Side-chain substitutions in a minibinder against an archaeal GINS protein

The starting design is a helical minibinder of 67 residues that rests its second and third helices against a GINS subunit domain-containing protein from a Candidatus Bathyarchaeota archaeon. All structures and outcomes described here are computed rather than measured.

Target sequence: MQWKERVQKIGQITKLPENFYPKLRRYLKELKETASKKPEKMREYEKVIQLTRDIVNSRLKKIVSLASAPAQTEQILRNLTEEERFLYDRLYKLISEWRTQIIEYEEEGEE

Starting binder sequence: MSKKEIGKLMVEELKAEVEEIKKEKGNSPDAKEEIRIAVLQALFDMGELGLSDEVVEEAFDILRKAV

Helix 2 supplies most of the interface. Near its beginning, binder D30 forms a salt bridge with target K62, E33 with R59 and K62, and R36 with D54. Binder E34, I37 and Q41 lie along a target loop containing T14, L16 and P17, while L40, L43 and F44 meet a largely hydrophobic helical surface that includes target F20, L24, Y27, L51 and I55. From helix 3, binder F60 rests against target K47 and V48, and D53 and E57 pair with target K41 and K47, respectively. Each variant is made from, and compared with, the best design so far, called the parent sequence.

The first variant, I37->M + V56->I, ranks far worse than the starting design. Binder I37 sits against target L16, P17 and I55, whereas methionine keeps L16 and I55 but loses P17. Binder position 56 touches target E44 with either side chain. Elsewhere, binder E33 loses its salt bridge to R59, and L43 leaves target Y27. The longer methionine may disturb the seating of helix 2, although its effect cannot be separated from that of V56->I.

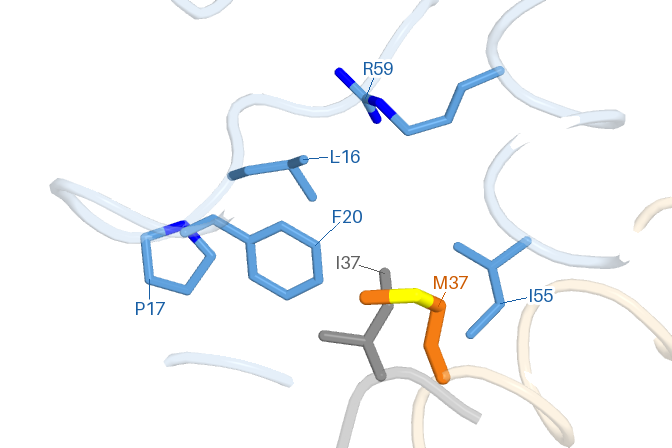
Binder I37->M is shown with the old side chain in gray, the new one in orange, and target L16, P17, F20, I55 and R59 in blue. Here and below, any dashes link polar atoms that lie close in one sampled model; some don't hold up in repeat predictions, and the text doesn't count them.

For L43->F + F60->L, the predicted effect is strongly negative. Phenylalanine at binder position 43 keeps target Y27 and also reaches V48 and L51, while leucine at 60 keeps target K47 but gives up V48. The added contact from helix 2 may fail to compensate for the ring removed from helix 3, or may itself crowd the site.

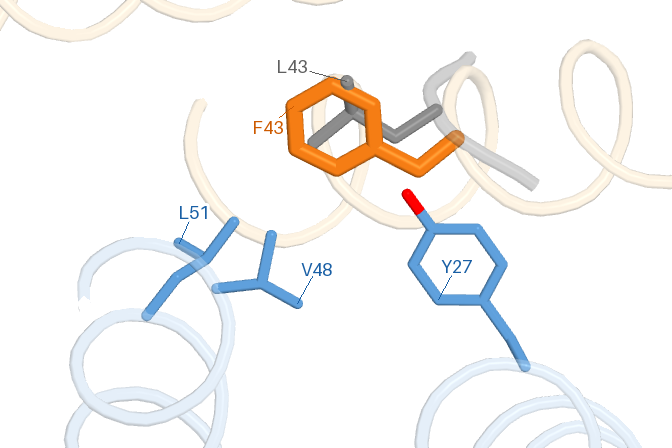
Binder L43->F is shown with target Y27, V48 and L51.

The pair I37->V + Q41->M is predicted to strengthen binding. Valine, though smaller than isoleucine, retains the contacts with target L16, P17 and I55. Methionine keeps the glutamine's contact with target P17 and adds F20, plausibly because a flexible nonpolar chain suits these rings better than an amide does. Binder L40 gains Y27 and E33 lies closer along R59, although F44 loses F20. Neither substitution is tested alone, and both are carried forward in the new parent sequence.

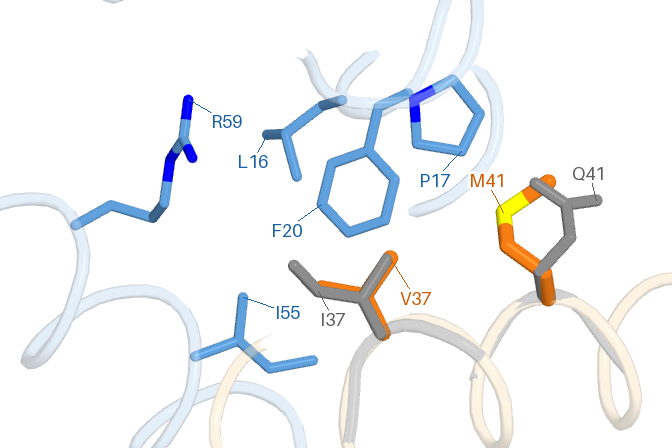
Binder I37->V and Q41->M are shown with target L16, P17, F20, I55 and R59.

Against this parent sequence, V37->I + F60->R is markedly inferior by the score. The restored isoleucine touches target L16 and I55 but misses P17. Arginine at binder position 60 lies against target E44 and brings a positive charge close to K47, where the phenylalanine had rested. Repulsion is a reasonable explanation, though the variant also undoes part of the preceding change and loses other contacts, including that of binder L40 with target L24.

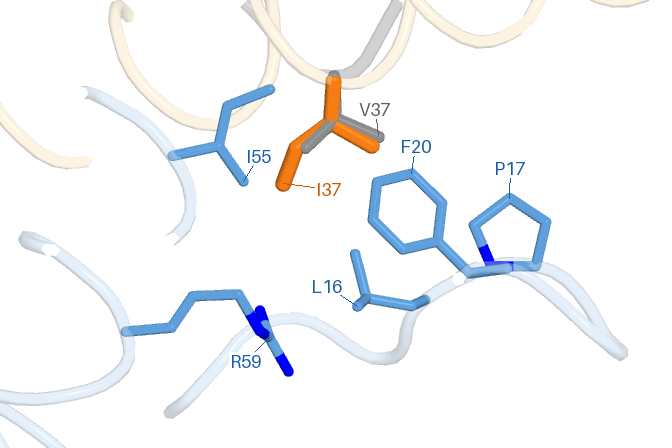
Binder V37->I is shown beside target L16, P17, F20, I55 and R59.

Combining R36->W + L43->Y is expected to hurt considerably. Tryptophan covers target L51, D54 and I55 as arginine does, and adds S58, but cannot form the salt bridge with D54. Tyrosine at binder position 43 leaves target Y27 for V48 and a hydrogen bond to E44, and binder L40 also loses Y27. The new contacts appear to be a poor exchange for the charge pair and the coverage of Y27.

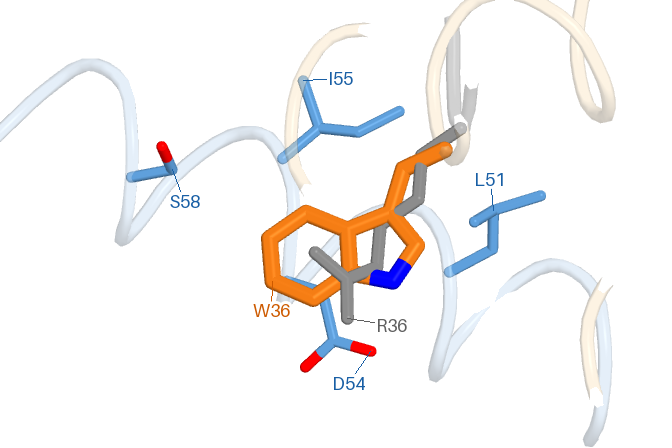
Binder R36->W is shown with target L51, D54, I55 and S58.

The variant D30->S + E33->L ranks worse than the parent sequence. Serine loses the salt bridge to target K62 and only grazes T14. Leucine lies against target I55 and S58, without the glutamate's hydrogen bond to S58 or its salt bridges to R59 and K62. This basic patch is thus left without either acidic partner, which probably accounts for the decline.

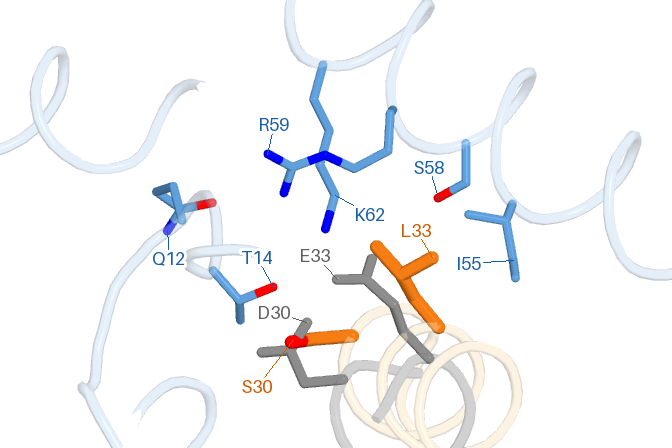
Binder D30->S and E33->L are shown with target Q12, T14, I55, S58, R59 and K62.

On helix 3, V56->I + F60->V is predicted to weaken binding substantially. Isoleucine makes only glancing contact with target E44, despite being larger than the valine it replaces. Valine at 60 still meets target K47, but binder E57 now lies near the like-charged E44, and binder L40 loses Y27. A short, branched side chain may be unable to support the arrangement that the phenylalanine ring allows.

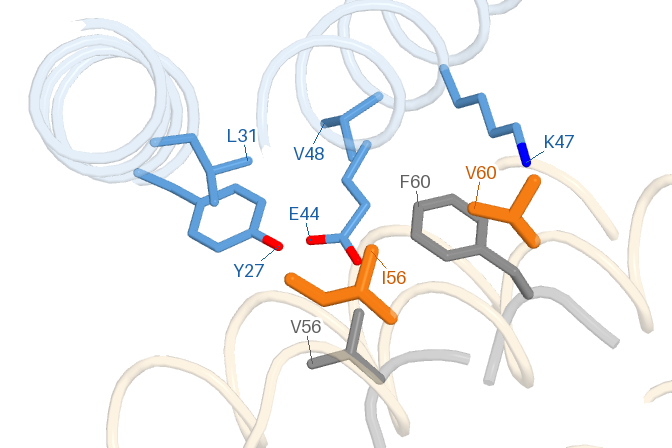
Binder V56->I and F60->V are shown with target Y27, L31, E44, K47 and V48.

With K25->A + D53->P, the ranking is essentially unchanged, and the parent sequence is retained. Binder K25, on helix 1, only brushes target T14, so alanine removes little. Proline at 53 eliminates both the salt bridge to target K41 and an unfavorable approach to target E44, while binder E24 gains a salt bridge to target R6. These effects may offset one another, or each may be small.

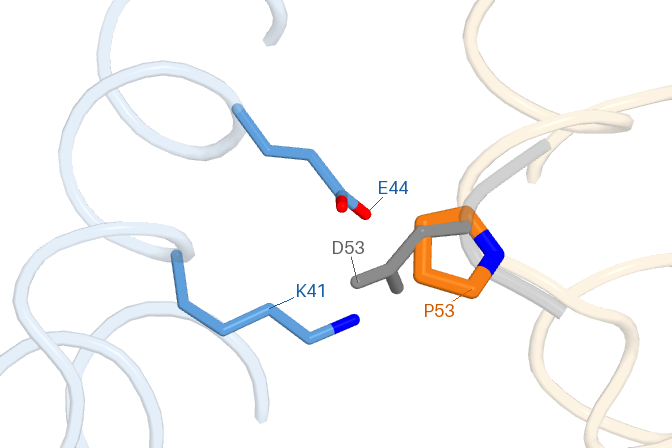
Binder D53->P is shown near target K41 and E44.

The substitutions E33->R + F60->L have a large negative predicted effect. Reversing the charge at binder position 33 removes the hydrogen bond to target S58 and the salt bridges to R59 and K62, and puts arginine beside the positive K62. Leucine at 60 keeps contact with target K47. Repulsion probably contributes, but F60->L also appeared in an earlier variant that ranked far worse, so the charge reversal cannot be assigned the whole loss.

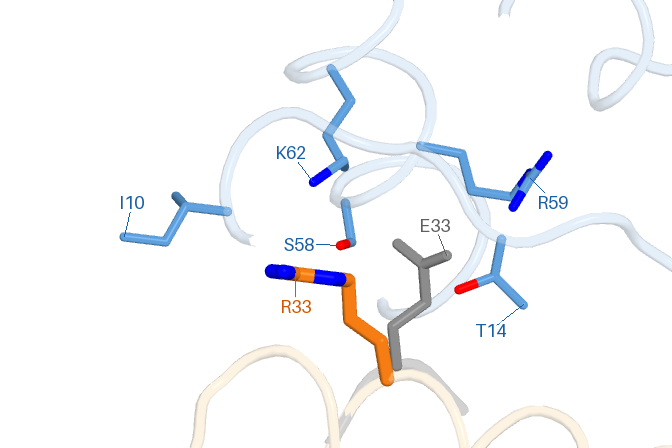
Binder E33->R is shown with target I10, T14, S58, R59 and K62.

The variant E33->L + F44->Q is about level with the parent sequence by the score and is not adopted. Leucine trades the glutamate's polar interactions for nonpolar contact with target I55, S58 and R59. Glutamine at 44 retains target Y27 but loses K23 and L24. E33->L ranked worse when paired with D30->S, so the comparison suggests that binder E33 is replaceable while D30 remains to pair with target K62.

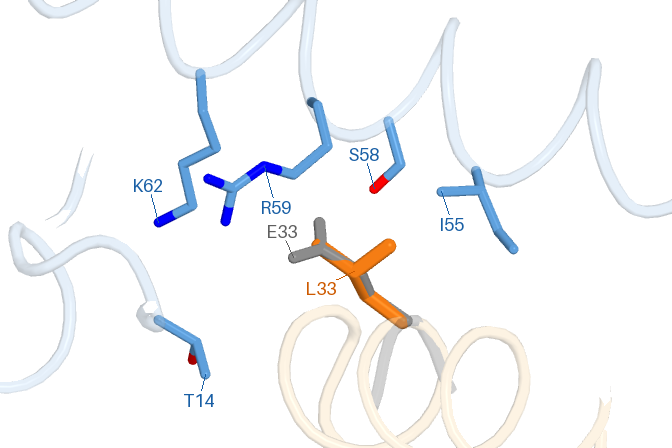
Binder E33->L is shown beside target T14, I55, S58, R59 and K62.

The combination E34->L + L40->M is superior by the score. Leucine at 34 rests on target T14, as the glutamate did. Methionine at 40 keeps target F20, L24, Y27, L51 and I55 and extends to V48 and T52. Binder F44 also regains target F20, and F60 regains V48. An unbranched, flexible chain may follow this hydrophobic surface more closely, although the nonpolar residue at 34 could contribute too. Both substitutions enter the parent sequence.

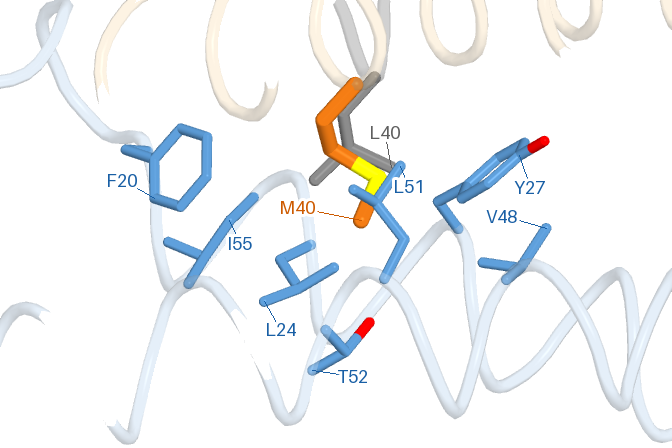
Binder L40->M is shown among target F20, L24, Y27, V48, L51, T52 and I55.

Relative to the updated parent sequence, D30->N + F60->G ranks far worse. Asparagine reduces the salt bridge with target K62 to a hydrogen bond. Glycine has no side chain to offer target K47 and V48, and it also tends to destabilize helices. The change at 60 is the more drastic and the likelier cause, but the variant does not isolate it.

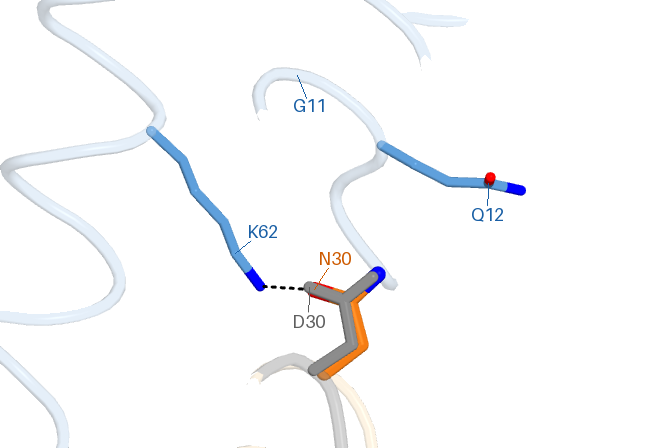
Binder D30->N is shown with target G11, Q12 and K62.

Introducing E20->L + M40->V is predicted to weaken binding greatly. Binder position 20, on helix 1, has no persistent contact with the target in either form. Valine at 40 keeps target F20, L51 and I55 but loses L24, Y27, V48 and T52. The cost could come from that reduced reach, from valine's branching close to the helical backbone, or from an indirect effect of E20->L.

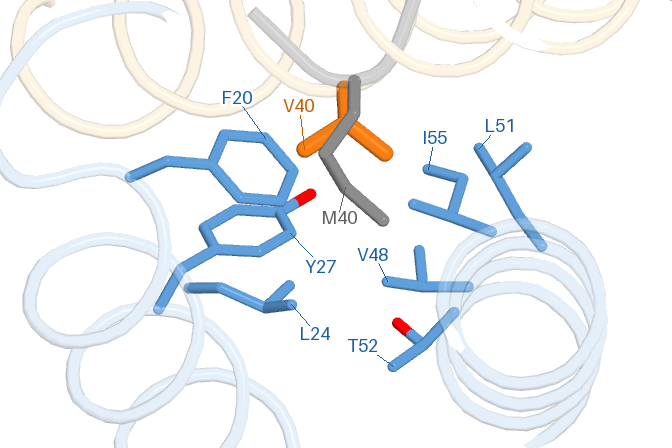
Binder M40->V is shown among target F20, L24, Y27, V48, L51, T52 and I55.

For the binder substitutions K23->R + F44->I, the predicted effect is neutral, and the parent sequence stands. Binder position 23 stays clear of the interface. Isoleucine at 44 touches the target's own K23 and Y27 while giving up F20 and L24. Together with the glutamine variant, this suggests that position 44 does not require an aromatic ring.

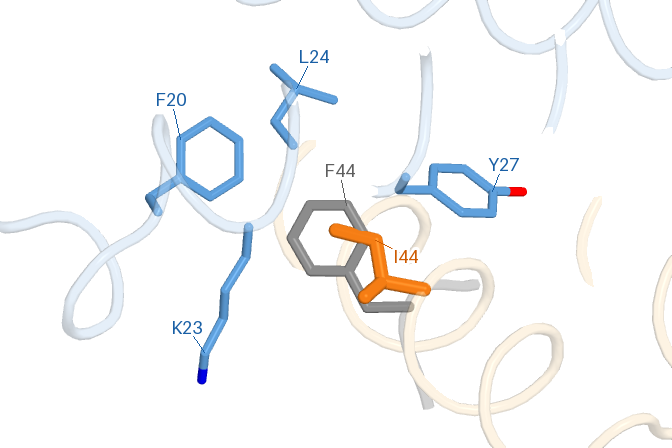
Binder F44->I is shown with target F20, K23, L24 and Y27.

The pair M40->A + D53->S ranks about the same as the parent sequence and is not carried forward. Of the methionine's contacts, alanine keeps only target F20, which binder V37 now also touches. Serine replaces the salt bridge to target K41 with a hydrogen bond and removes the negative charge near E44. The contacts do not readily explain why so much lost packing is tolerated. Alanine's preference for helices or a benefit from serine may compensate, but size alone cannot account for the earlier valine result.

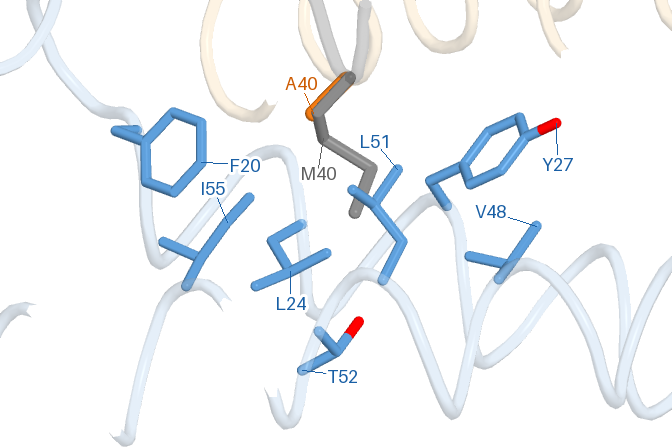
Binder M40->A is shown among target F20, L24, Y27, V48, L51, T52 and I55.

The variant R36->E + F44->H is far inferior by the score. Its placement on the target is too uncertain for new contacts to be described. In the parent sequence, binder R36 pairs with target D54, and F44 lies against F20, K23, L24 and Y27. Because position 44 has tolerated other replacements, repulsion between the new glutamate and target D54 is the more plausible cause, though histidine may play a part.

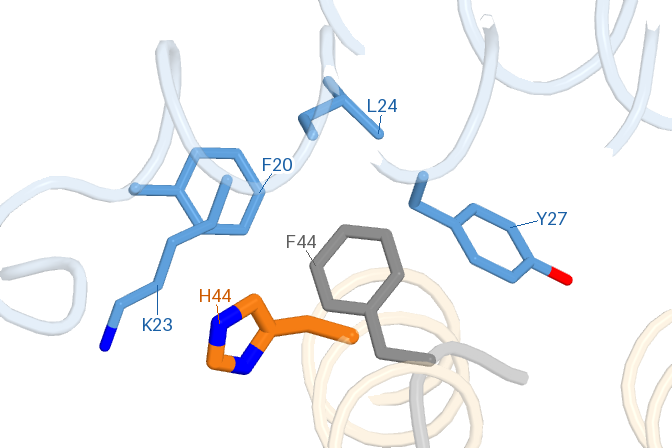
Binder F44->H is shown with target F20, K23, L24 and Y27.

The substitutions L43->I + F60->Y are expected to hurt substantially. Isoleucine still touches target Y27, and tyrosine keeps K47 but loses V48. Such modest contact changes hardly explain the size of the decline. The added hydroxyl may fit poorly at 60, or the altered branching at 43 may suit helix 2 less well.

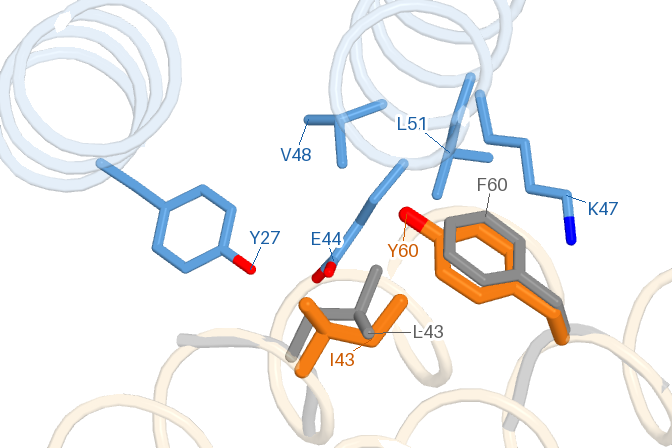
Binder L43->I and F60->Y are shown with target Y27, E44, K47, V48 and L51.

The best design overall carries E34->L + I37->V + L40->M + Q41->M, all on helix 2. It ranks far better than the starting design, and its interface is predicted with confidence.

Final binder sequence: MSKKEIGKLMVEELKAEVEEIKKEKGNSPDAKELIRVAVMMALFDMGELGLSDEVVEEAFDILRKAV

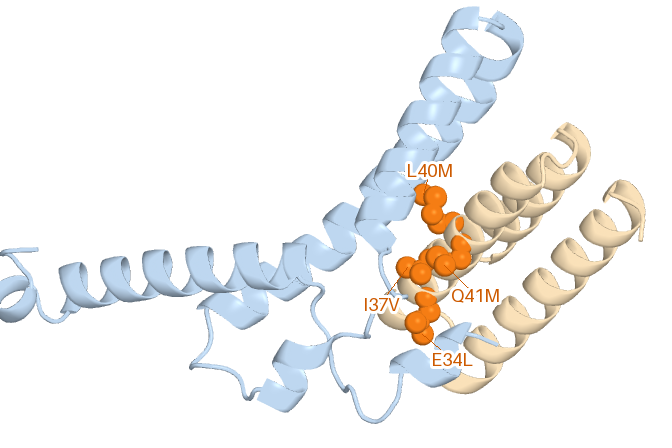
The final complex is shown with the target in pale blue, the binder in pale orange, and the side chains that differ from the start as orange spheres.

Against this target, the predictions favor a nonpolar face on helix 2 bordered by complementary charges. The preferred face has valine at binder position 37 against target L16, P17 and I55, methionine at 41 against P17 and F20, leucine at 34 beside T14, and methionine at 40 reaching from F20 to V48 and T52. These preferences emerge in pairs, so their individual contributions are unknown. Fit seems to matter more than bulk at 40, where a variant with alanine holds its rank and one with valine falls sharply.

The predictions also favor keeping binder F60 against target K47 and V48, and binder L43 against Y27. Every variant that replaces either ranks far worse, as do those with V56->I, although each includes another substitution. At the polar border, they favor arginine at binder position 36 opposite target D54 and acidic side chains at 30 and 33 facing the patch formed by R59 and K62, with leucine tolerated at 33 when D30 remains. Binder positions 44 and 53 appear more permissive. The changes to avoid are those that introduce a like charge beside target K47, D54 or K62, remove both acidic partners of the basic patch, or replace the phenylalanine at binder position 60.